# Fitting antibody loops to a loop-rich site on DNA topoisomerase III

A surface made mostly of loops poses a chemical problem: much of what it offers is exposed backbone, interspersed with charged and aromatic side chains. The site here, on DNA topoisomerase III from Bacillota (bacteria and conjugative plasmid; possibly a single domain), included a cysteine-bearing patch, a glycine-rich loop and a strand tryptophan. The binder was an antibody Fv. All structures were modeled, so every binding effect is a prediction rather than a measurement.

Target: MFQTERVVIGKCPRCGESVYEGKKNYYCGNRACQFVMWKNDRFFEERGKAFTPKIAAALLKDGKAKVKGLRSMKTGKTYDGTVLLADTGGKYVNYRVEQRGKN

Starting design: VH: DVQLVESGGGLVQPGGSRKLSCAASGFTSNIPAIHWVRQAPEMGLEWVAYIYLKGRFSYYGDTVKGRFTISRDNPKNTLFLQMTSLRSEDTAMYYCARFGIEDGLPTDAMAYWGQGTSVTVSS VL: NIMLTQSPSSLAVSAGERVTMSCKSTQSLLYSKDGKNYLAWYQQKPGQSPKLLIYWASTRASGVPDRFTGSGSGTDFTLTINSVQPEDLAVYYCHQSFYGNTFGGGTKLEIK

Predicted structure:
Amino acid sequence: MFQTERVVIGKCPRCGESVYEGKKNYYCGNRACQFVMWKNDRFFEERGKAFTPKIAAALLKDGKAKVKGLRSMKTGKTYDGTVLLADTGGKYVNYRVEQRGKN
Amino acid sequence: DVQLVESGGGLVQPGGSRKLSCAASGFTSNIPAIHWVRQAPEMGLEWVAYIYLKGRFSYYGDTVKGRFTISRDNPKNTLFLQMTSLRSEDTAMYYCARFGIEDGLPTDAMAYWGQGTSVTVSS
Amino acid sequence: NIMLTQSPSSLAVSAGERVTMSCKSTQSLLYSKDGKNYLAWYQQKPGQSPKLLIYWASTRASGVPDRFTGSGSGTDFTLTINSVQPEDLAVYYCHQSFYGNTFGGGTKLEIK
């Protein structure tokens, strides 16, 4: 009865096709594209943050997501920051925290 | 049958601007991405920028970030590299290049290269 | 960012000799999910565009002579040319495509 089709969470930043939520990842349905974001990516795990569909959807929509409660890898203290999608054309999709400018 | 053709190079003064084109042909609908790579005279290769033809975001190397903008005209299968605030160290041959595909999967290696277009930044 | 260090920066050999050259990465290029190393080798002859020789560290691109062999894994990679030919005069570049895109500084091969 509630057999669901794949859950779409956004559009692929590489090819514009649908990105689906899988069991372990968020993946592009275009096989030739191979874009994937892993739920257990070290970037989020090291910062004490679950890589939720809400964060993934914001990254897909805006290339960035505001995230509360990140853990500093250097100090261990928590902070709020903007996570950027750092997809620089390599096989591995990376992330970084936006550096605050002189504002 | 894949072909990449760069154009738009030439002589430009420091602080000036130049827009390069990369015309692509022979592609299927599943083209991975097109990259810009440059080579200063007597120097090595430097990755500059990339965008997927249907992609939503573009990405840049650190040496050009904030000065160069990649864009596209998908009906014409053409990519552009808009260069501003040009410096003498931007003098180079500018190539566009594309990843190969093997068994329907990207190889993540640049199997196709254009012949390049030369940009000279000189007073 | 990942850095690729190629060595030697140049070398000269006689035709028919075996040549090896090195590419070292500051981070592993092995993707555990597929077991592939995202390291490629390119040949650039004088006045020409680069030409792909090797991808995935050891897979020869179509039309590349079998005297060109890529090897290595992780951070250390080697390009070998068995029985160098006069037409192999070129600069050879390694390129990583795992964490973005980076080229090595090149190895210039001359034929005595």

Numbering is sequential along each chain. H: and L: mark the antibody's heavy and light chains; unprefixed residues belong to the target. Each mutant was made from, and compared with, the best design so far, and only improvements were carried forward.

## L:Ser97 to Tyr and L:Phe98 to Tyr

Both CDR-L3 residues made backbone hydrogen bonds with Lys91. L:Phe98 also bonded to Tyr92 and lay against both residues. When the two tyrosines were introduced, predicted binding weakened.

The backbone bonds survived and L:Tyr98 added a bond to Tyr92, but it stopped packing against Lys91, and L:Tyr31 lost its bond to Trp38. The added bulk may have disturbed neighboring CDR-L1.

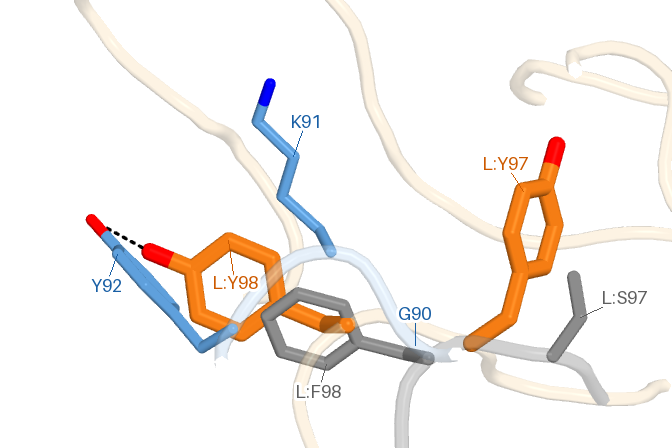
L:Ser97 to Tyr and L:Phe98 to Tyr near Gly90, Lys91 and Tyr92, with old side chains gray, new ones orange and target residues blue. These views use one predicted model apiece and draw its polar contacts as dashes; the text counts only contacts that most of the models share.

## H:Lys54 to Asn and H:Phe57 to Asp

In CDR-H2, H:Lys54 grazed Cys15 and Gly16, while H:Phe57 covered Pro13, Asp62, Gly63 and Leu85. The pair produced no net change in predicted binding.

H:Asp57 retained only Pro13, and H:Tyr59 gained contact with Gly89. The ring's wider reach seemed dispensable.

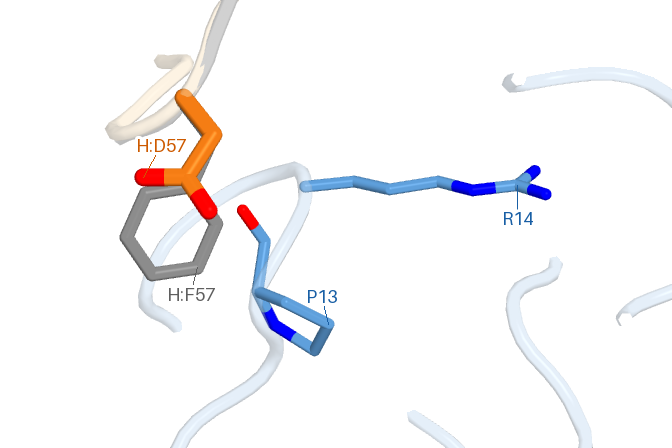
H:Phe57 to Asp near Pro13 and Arg14, with the old binder overlaid on the new pose.

## L:Tyr38 to Phe and L:Gly100 to Ala

L:Tyr38 of CDR-L1 rested against Lys91, and the backbone of L:Gly100 in CDR-L3 hydrogen-bonded to Thr88. The predicted effect of these substitutions was much weaker binding.

The pose shifted, L:Phe38 moved to Tyr92, and the bonds to Thr88 and Trp38 disappeared. Either the missing hydroxyl or the added methyl could have upset a close fit.

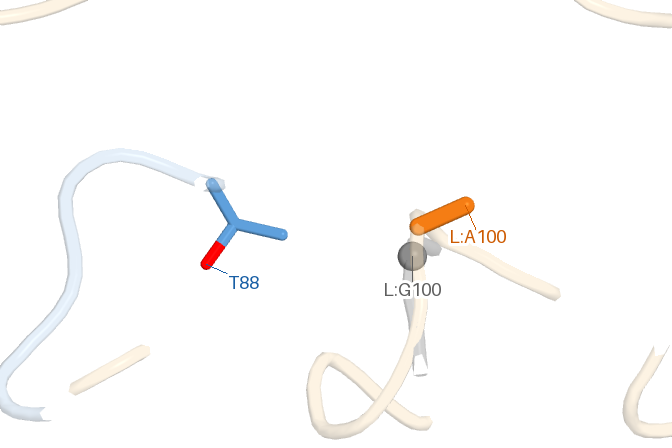
L:Gly100 to Ala near Thr88, with the old binder overlaid on the new pose.

## L:Lys33 to Tyr and L:Asn101 to Tyr

L:Lys33 of CDR-L1 lay against Trp38, and L:Asn101 of CDR-L3 bonded to the Thr88 backbone. When both became tyrosine, predicted binding improved, and this mutant became the best design so far.

L:Tyr33 kept Trp38 and added a hydrogen bond to Asn40. L:Tyr101 covered Gly89 and Gly90 and bonded to the Gly89 backbone. Glycines leave backbone accessible to a flat ring, and both tyrosines probably profited from combining packing with hydrogen bonding.

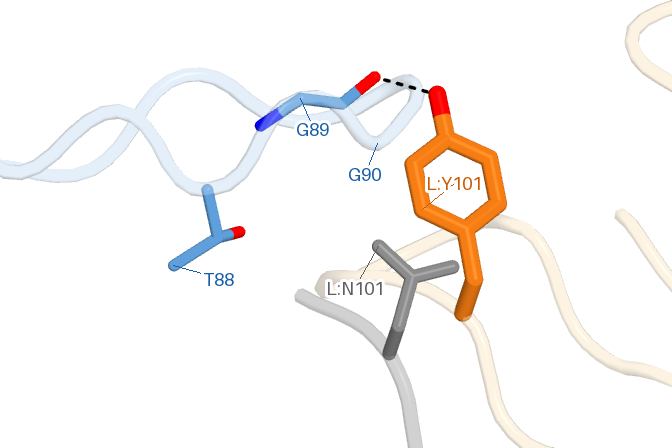
L:Asn101 to Tyr beside Thr88, Gly89 and Gly90.

## H:Arg56 to His and L:Asp34 to Ser

H:Arg56 of CDR-H2 bonded to the backbones of Pro13 and Leu60, while L:Asp34 of CDR-L1 brushed Lys91. These substitutions produced a loss in predicted binding.

Neither new residue held a steady contact. Histidine's shorter reach or the removal of a negative charge near Lys91 may have been responsible.

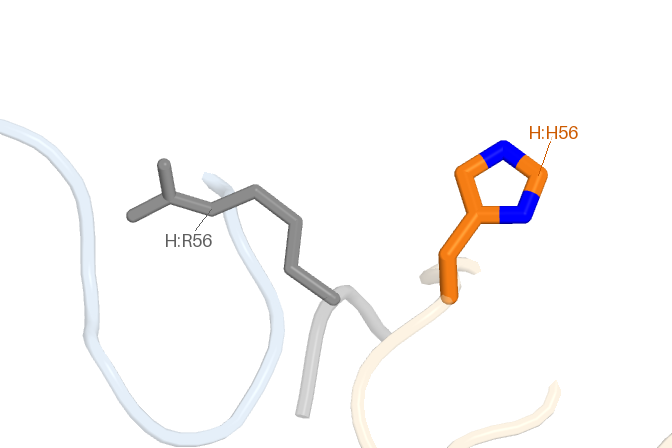
H:Arg56 to His, with the old binder overlaid on the new pose and no target residue near enough to draw.

## H:Tyr59 to Trp and L:Tyr33 to Leu

H:Tyr59 of CDR-H2 lay along Asp87, Thr88 and Gly89, bonding to Asp87. L:Tyr33 engaged Trp38 and Asn40. The computed effect of this pair was much weaker binding.

No reliable pose emerged. Each substitution removed a hydroxyl from a hydrogen-bonding residue and changed its shape, so either could have mattered.

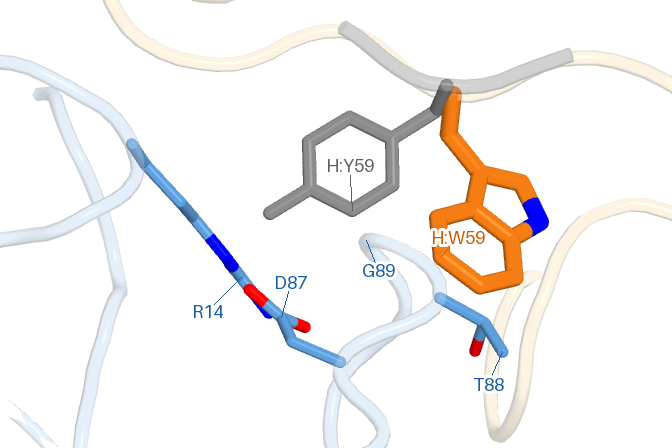
H:Tyr59 to Trp near Arg14, Asp87, Thr88 and Gly89.

## H:Tyr59 to Lys and L:Asp34 to Glu

H:Tyr59 still held Asp87 through Gly89, and L:Asp34 only skimmed Lys91. When lysine and glutamate were introduced, predicted binding weakened greatly.

The model could not place the antibody with confidence. Lysine might pair with Asp87 but lacks a flat face. Together with the tryptophan mutant, this suggested that tyrosine's particular shape mattered, though neither test isolated it.

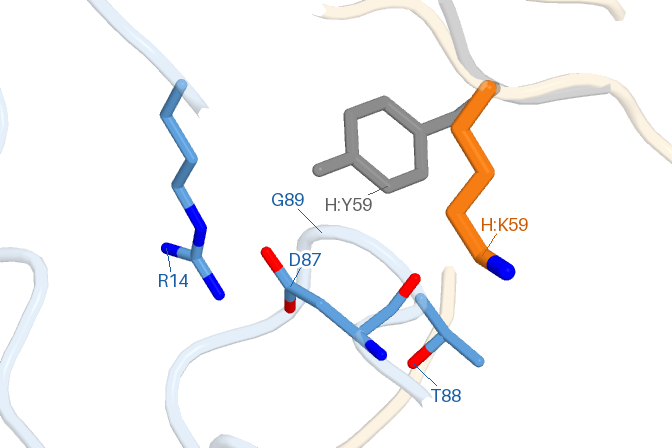
H:Tyr59 to Lys, overlaid on the earlier pose near Arg14, Asp87, Thr88 and Gly89.

## H:Tyr52 to His and H:Pro106 to Leu

H:Tyr52 of CDR-H2 sat against Arg14, Cys15 and Cys33, and H:Pro106 of CDR-H3 against Ala32 and Gln34. The pair produced a large loss in predicted binding.

No dependable complex was found. A smaller, more polar ring may have covered the cysteine patch poorly, though leucine could also have altered CDR-H3.

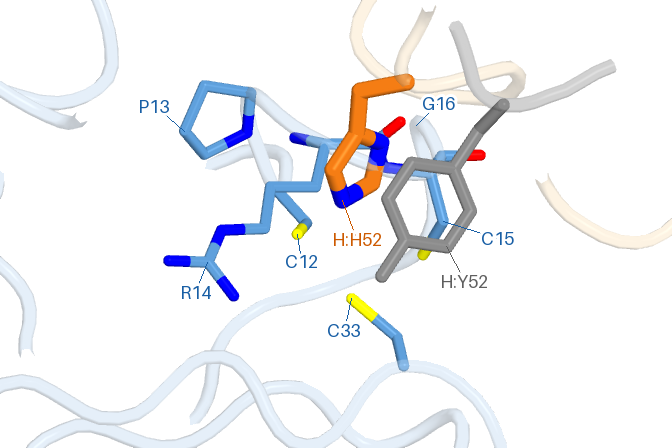
H:Tyr52 to His, overlaid on the earlier pose near Arg14, Cys15 and Cys33.

## L:Tyr33 to Leu and L:Phe98 to Tyr

L:Tyr33 linked Trp38 and Asn40, while L:Phe98 leaned on Tyr92 and made backbone bonds with it and Lys91. The expected effect of these substitutions was much weaker binding.

The pose was again uncertain. Both mutants carrying L:Leu33 had now fared this way, casting suspicion on a side chain that can neither stack like a ring nor bond to Asn40.

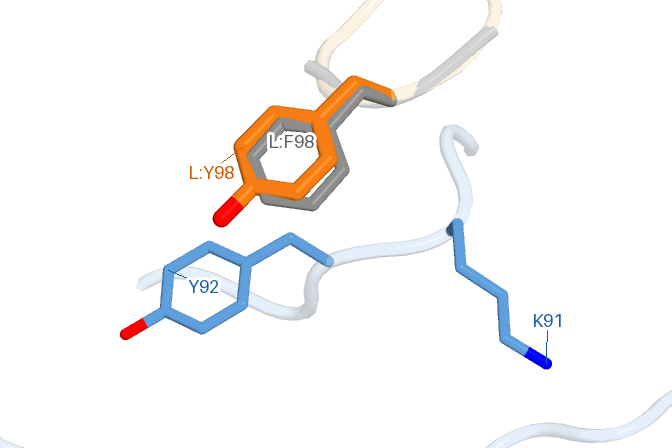
L:Phe98 to Tyr, overlaid on the earlier pose near Lys91 and Tyr92.

## H:Tyr50 to Glu and H:Asp108 to Glu

H:Tyr50 of CDR-H2 covered Gly89 and bonded to its backbone. H:Asp108 of CDR-H3 lightly touched Gln34 and Lys91. When both became glutamate, predicted binding fell sharply.

No convincing pose remained. A carboxylate against the glycine loop would plausibly be costly to strip of water, although the CDR-H3 change may have contributed.

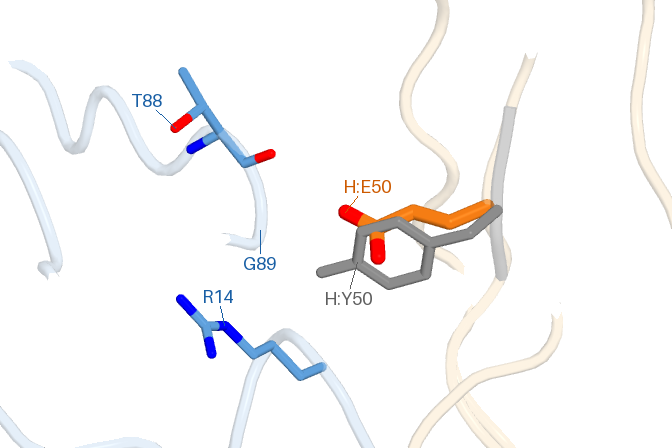
H:Tyr50 to Glu, overlaid on the earlier pose near Arg14, Thr88 and Gly89.

## H:Leu105 to Ile and L:Phe98 to Tyr

H:Leu105 of CDR-H3 rested on Arg31, and L:Phe98 held Lys91 and Tyr92. The pair produced a gain in predicted binding and was carried forward.

Both new residues kept their predecessors' contacts. The H:Asp103 backbone gained a bond to Arg31 and L:Tyr99 reached Thr88, while H:Arg56 lost its bonds. Branched isoleucine may have reshaped CDR-H3 slightly. L:Tyr98 had also appeared in two poorer mutants, so its own contribution remained unclear.

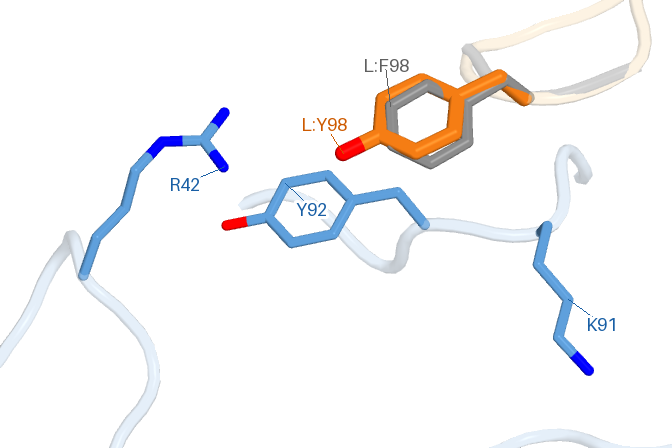
L:Phe98 to Tyr near Arg42, Lys91 and Tyr92.

## H:Pro106 to Leu and H:Ala109 to Gly

H:Pro106 touched Ala32 and Gln34, whereas H:Ala109, also in CDR-H3, had no lasting contact. Binding was predicted to be neither stronger nor weaker after these substitutions.

Leucine kept both contacts, though the H:Asp103 bond to Arg31 was lost. This tolerance pointed toward H:His52 as the likelier cause of the earlier loss involving H:Leu106.

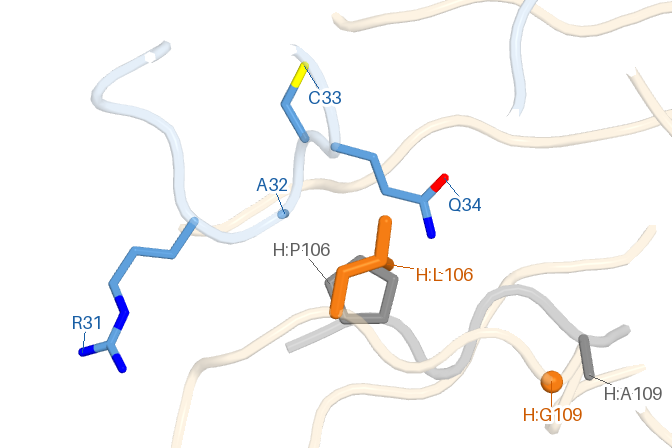
H:Pro106 to Leu and H:Ala109 to Gly near Arg31, Ala32, Cys33 and Gln34.

## H:Tyr52 to Gly and L:Tyr101 to Asp

H:Tyr52 covered Arg14, Cys15 and Cys33, bonding to the Cys33 backbone. L:Tyr101 lay over Gly89 and Gly90. When both were replaced, predicted binding weakened greatly.

The antibody had no trustworthy placement. Removing rings from two separate patches probably cost too much contact surface.

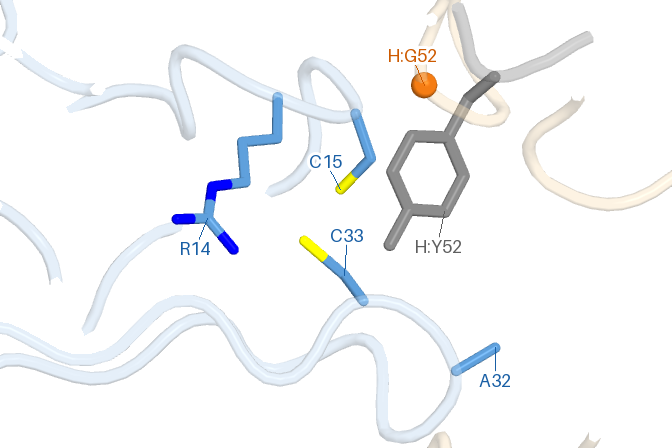
H:Tyr52 to Gly, overlaid on the earlier pose near Arg14, Cys15, Ala32 and Cys33.

## L:Tyr38 to Phe and L:Gly100 to Glu

L:Tyr38 still rested on Lys91, and the L:Gly100 backbone bonded to Thr88. These substitutions produced a large loss in predicted binding.

The pose moved, with L:Phe38 on Tyr92 and L:Glu100 against Arg96. As with alanine, the Thr88 bond vanished, suggesting little room for a side chain. Both mutants also carried L:Phe38, however, so the causes could not be separated.

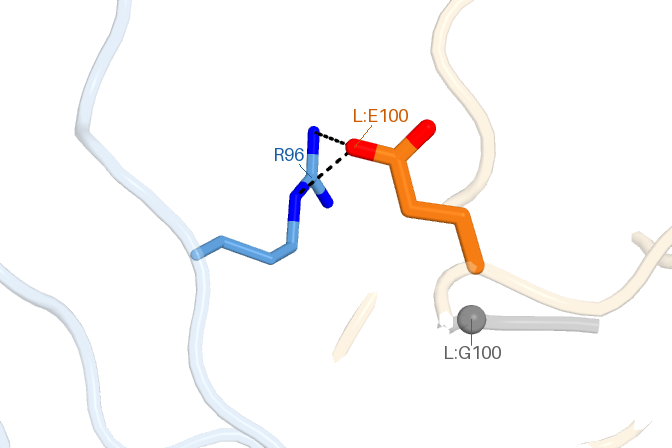
L:Gly100 to Glu near Arg96, with the old binder overlaid on the new pose.

## H:Ser58 to Pro and L:Tyr101 to Asn

H:Ser58 of CDR-H2 made no persistent contact, while L:Tyr101 covered Gly89 and Gly90. The predicted effect of the pair was weaker binding.

H:Pro58 stayed clear of the target. The pose shifted, and the restored asparagine bonded to the Thr88 backbone but left the glycines uncovered, supporting the value of a ring there.

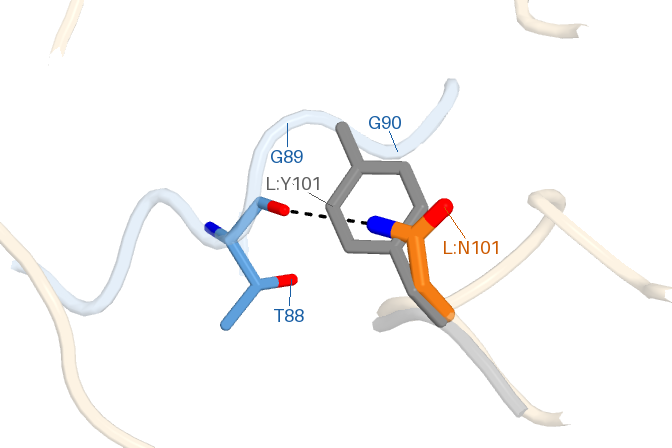
L:Tyr101 to Asn near Thr88, Gly89 and Gly90, with the old binder overlaid on the new pose.

## H:Ser58 to Pro and L:Tyr99 to Asn

H:Ser58 had no steady partner, and L:Tyr99 of CDR-L3 lay against Thr88 and Asn94. When proline and asparagine were introduced, predicted binding improved, making this the best design so far.

L:Asn99 hydrogen-bonded to both Thr88 and Asn94, so a compact amide apparently suited these polar neighbors. Proline made no contact but may have stiffened CDR-H2. Its presence here also implicated L:Asn101 in the preceding loss.

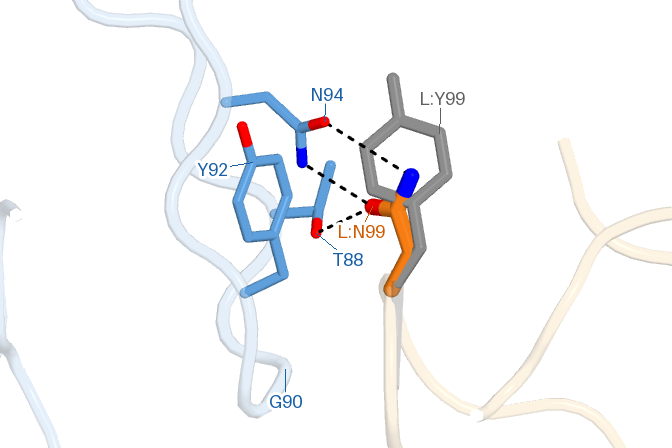
L:Tyr99 to Asn among Thr88, Gly90, Tyr92 and Asn94.

## H:Gly104 to Thr and L:Tyr31 to Glu

H:Gly104 of CDR-H3 grazed Arg31. L:Tyr31 of CDR-L1 bonded to Trp38 and lay against Lys91 and Tyr92. The pair produced a large loss in predicted binding.

Threonine still only grazed Arg31, and glutamate kept only Lys91. A new salt bridge from L:Asp34 to Lys91 apparently could not replace a ring that connected three target residues.

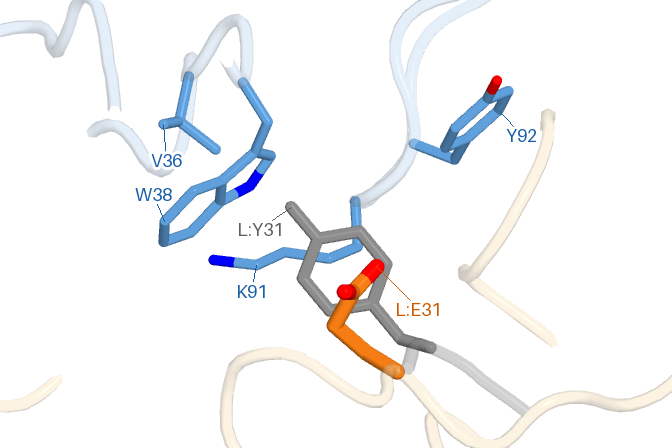
L:Tyr31 to Glu near Val36, Trp38, Lys91 and Tyr92.

## H:Pro32 to Asn and L:Asn99 to Arg

H:Pro32 of CDR-H1 brushed Ala32, and L:Asn99 bridged Thr88 and Asn94. The computed effect of these substitutions was much weaker binding.

H:Asn32 had no steady contact. L:Arg99 bonded to Asn94 and touched Tyr92 but lost Thr88. The pose shifted, pulling H:Tyr52 off both cysteines. Arginine's length or a loosened CDR-H1 could explain the displacement.

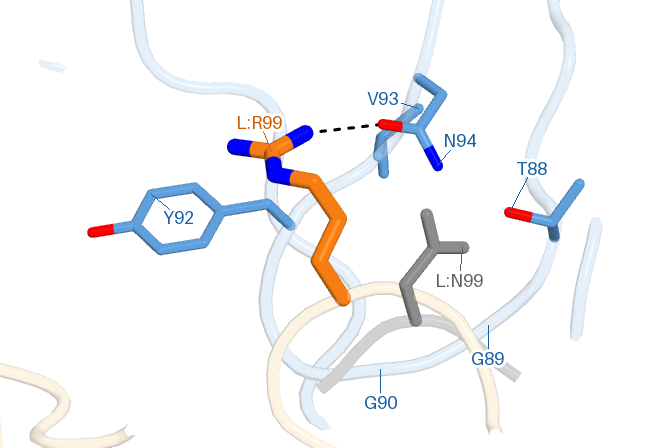
L:Asn99 to Arg near Thr88, Tyr92 and Asn94.

## The final design

The best design overall carried H:Ser58 to Pro, H:Leu105 to Ile, L:Lys33 to Tyr, L:Phe98 to Tyr, L:Tyr99 to Asn and L:Asn101 to Tyr. It was predicted to bind far better than the start, with a confidently modeled interface.

Final design: VH: DVQLVESGGGLVQPGGSRKLSCAASGFTSNIPAIHWVRQAPEMGLEWVAYIYLKGRFPYYGDTVKGRFTISRDNPKNTLFLQMTSLRSEDTAMYYCARFGIEDGIPTDAMAYWGQGTSVTVSS VL: NIMLTQSPSSLAVSAGERVTMSCKSTQSLLYSYDGKNYLAWYQQKPGQSPKLLIYWASTRASGVPDRFTGSGSGTDFTLTINSVQPEDLAVYYCHQSYNGYTFGGGTKLEIK

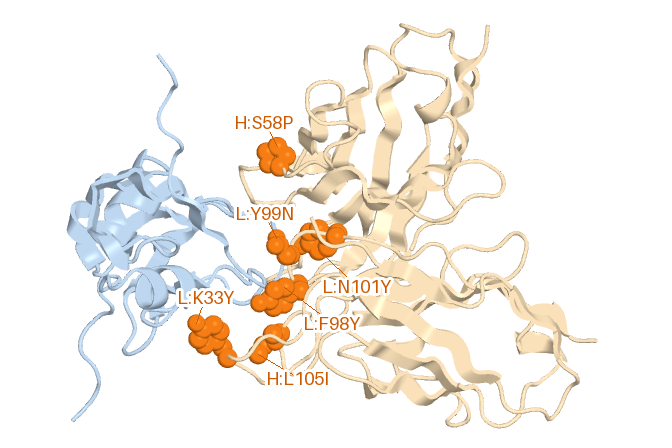
The final complex, with the target pale blue, the binder pale orange and side chains differing from the start as orange spheres.

## What this target wants

The predictions favored tyrosines that spread over the loops, often adding a hydrogen bond. H:Tyr50, H:Tyr59 and L:Tyr101 covered the stretch from Asp87 to Gly90, and H:Tyr52 covered Arg14, Cys15 and Cys33. L:Tyr31 and L:Tyr33 held Trp38, while L:Tyr38 supported Lys91.

In CDR-L3, they favored backbone pairing of L:Ser97 and L:Tyr98 with Lys91 and Tyr92, a short amide at L:99 between Thr88 and Asn94, and glycine at L:100. H:57 tolerated aspartate, and H:106 accepted either proline or leucine.

The predictions disfavored exchanging the central tyrosines for charged, aliphatic or differently sized residues, and adding bulk at L:97 or L:100. Because substitutions always came in pairs, these single-position preferences remain inferences.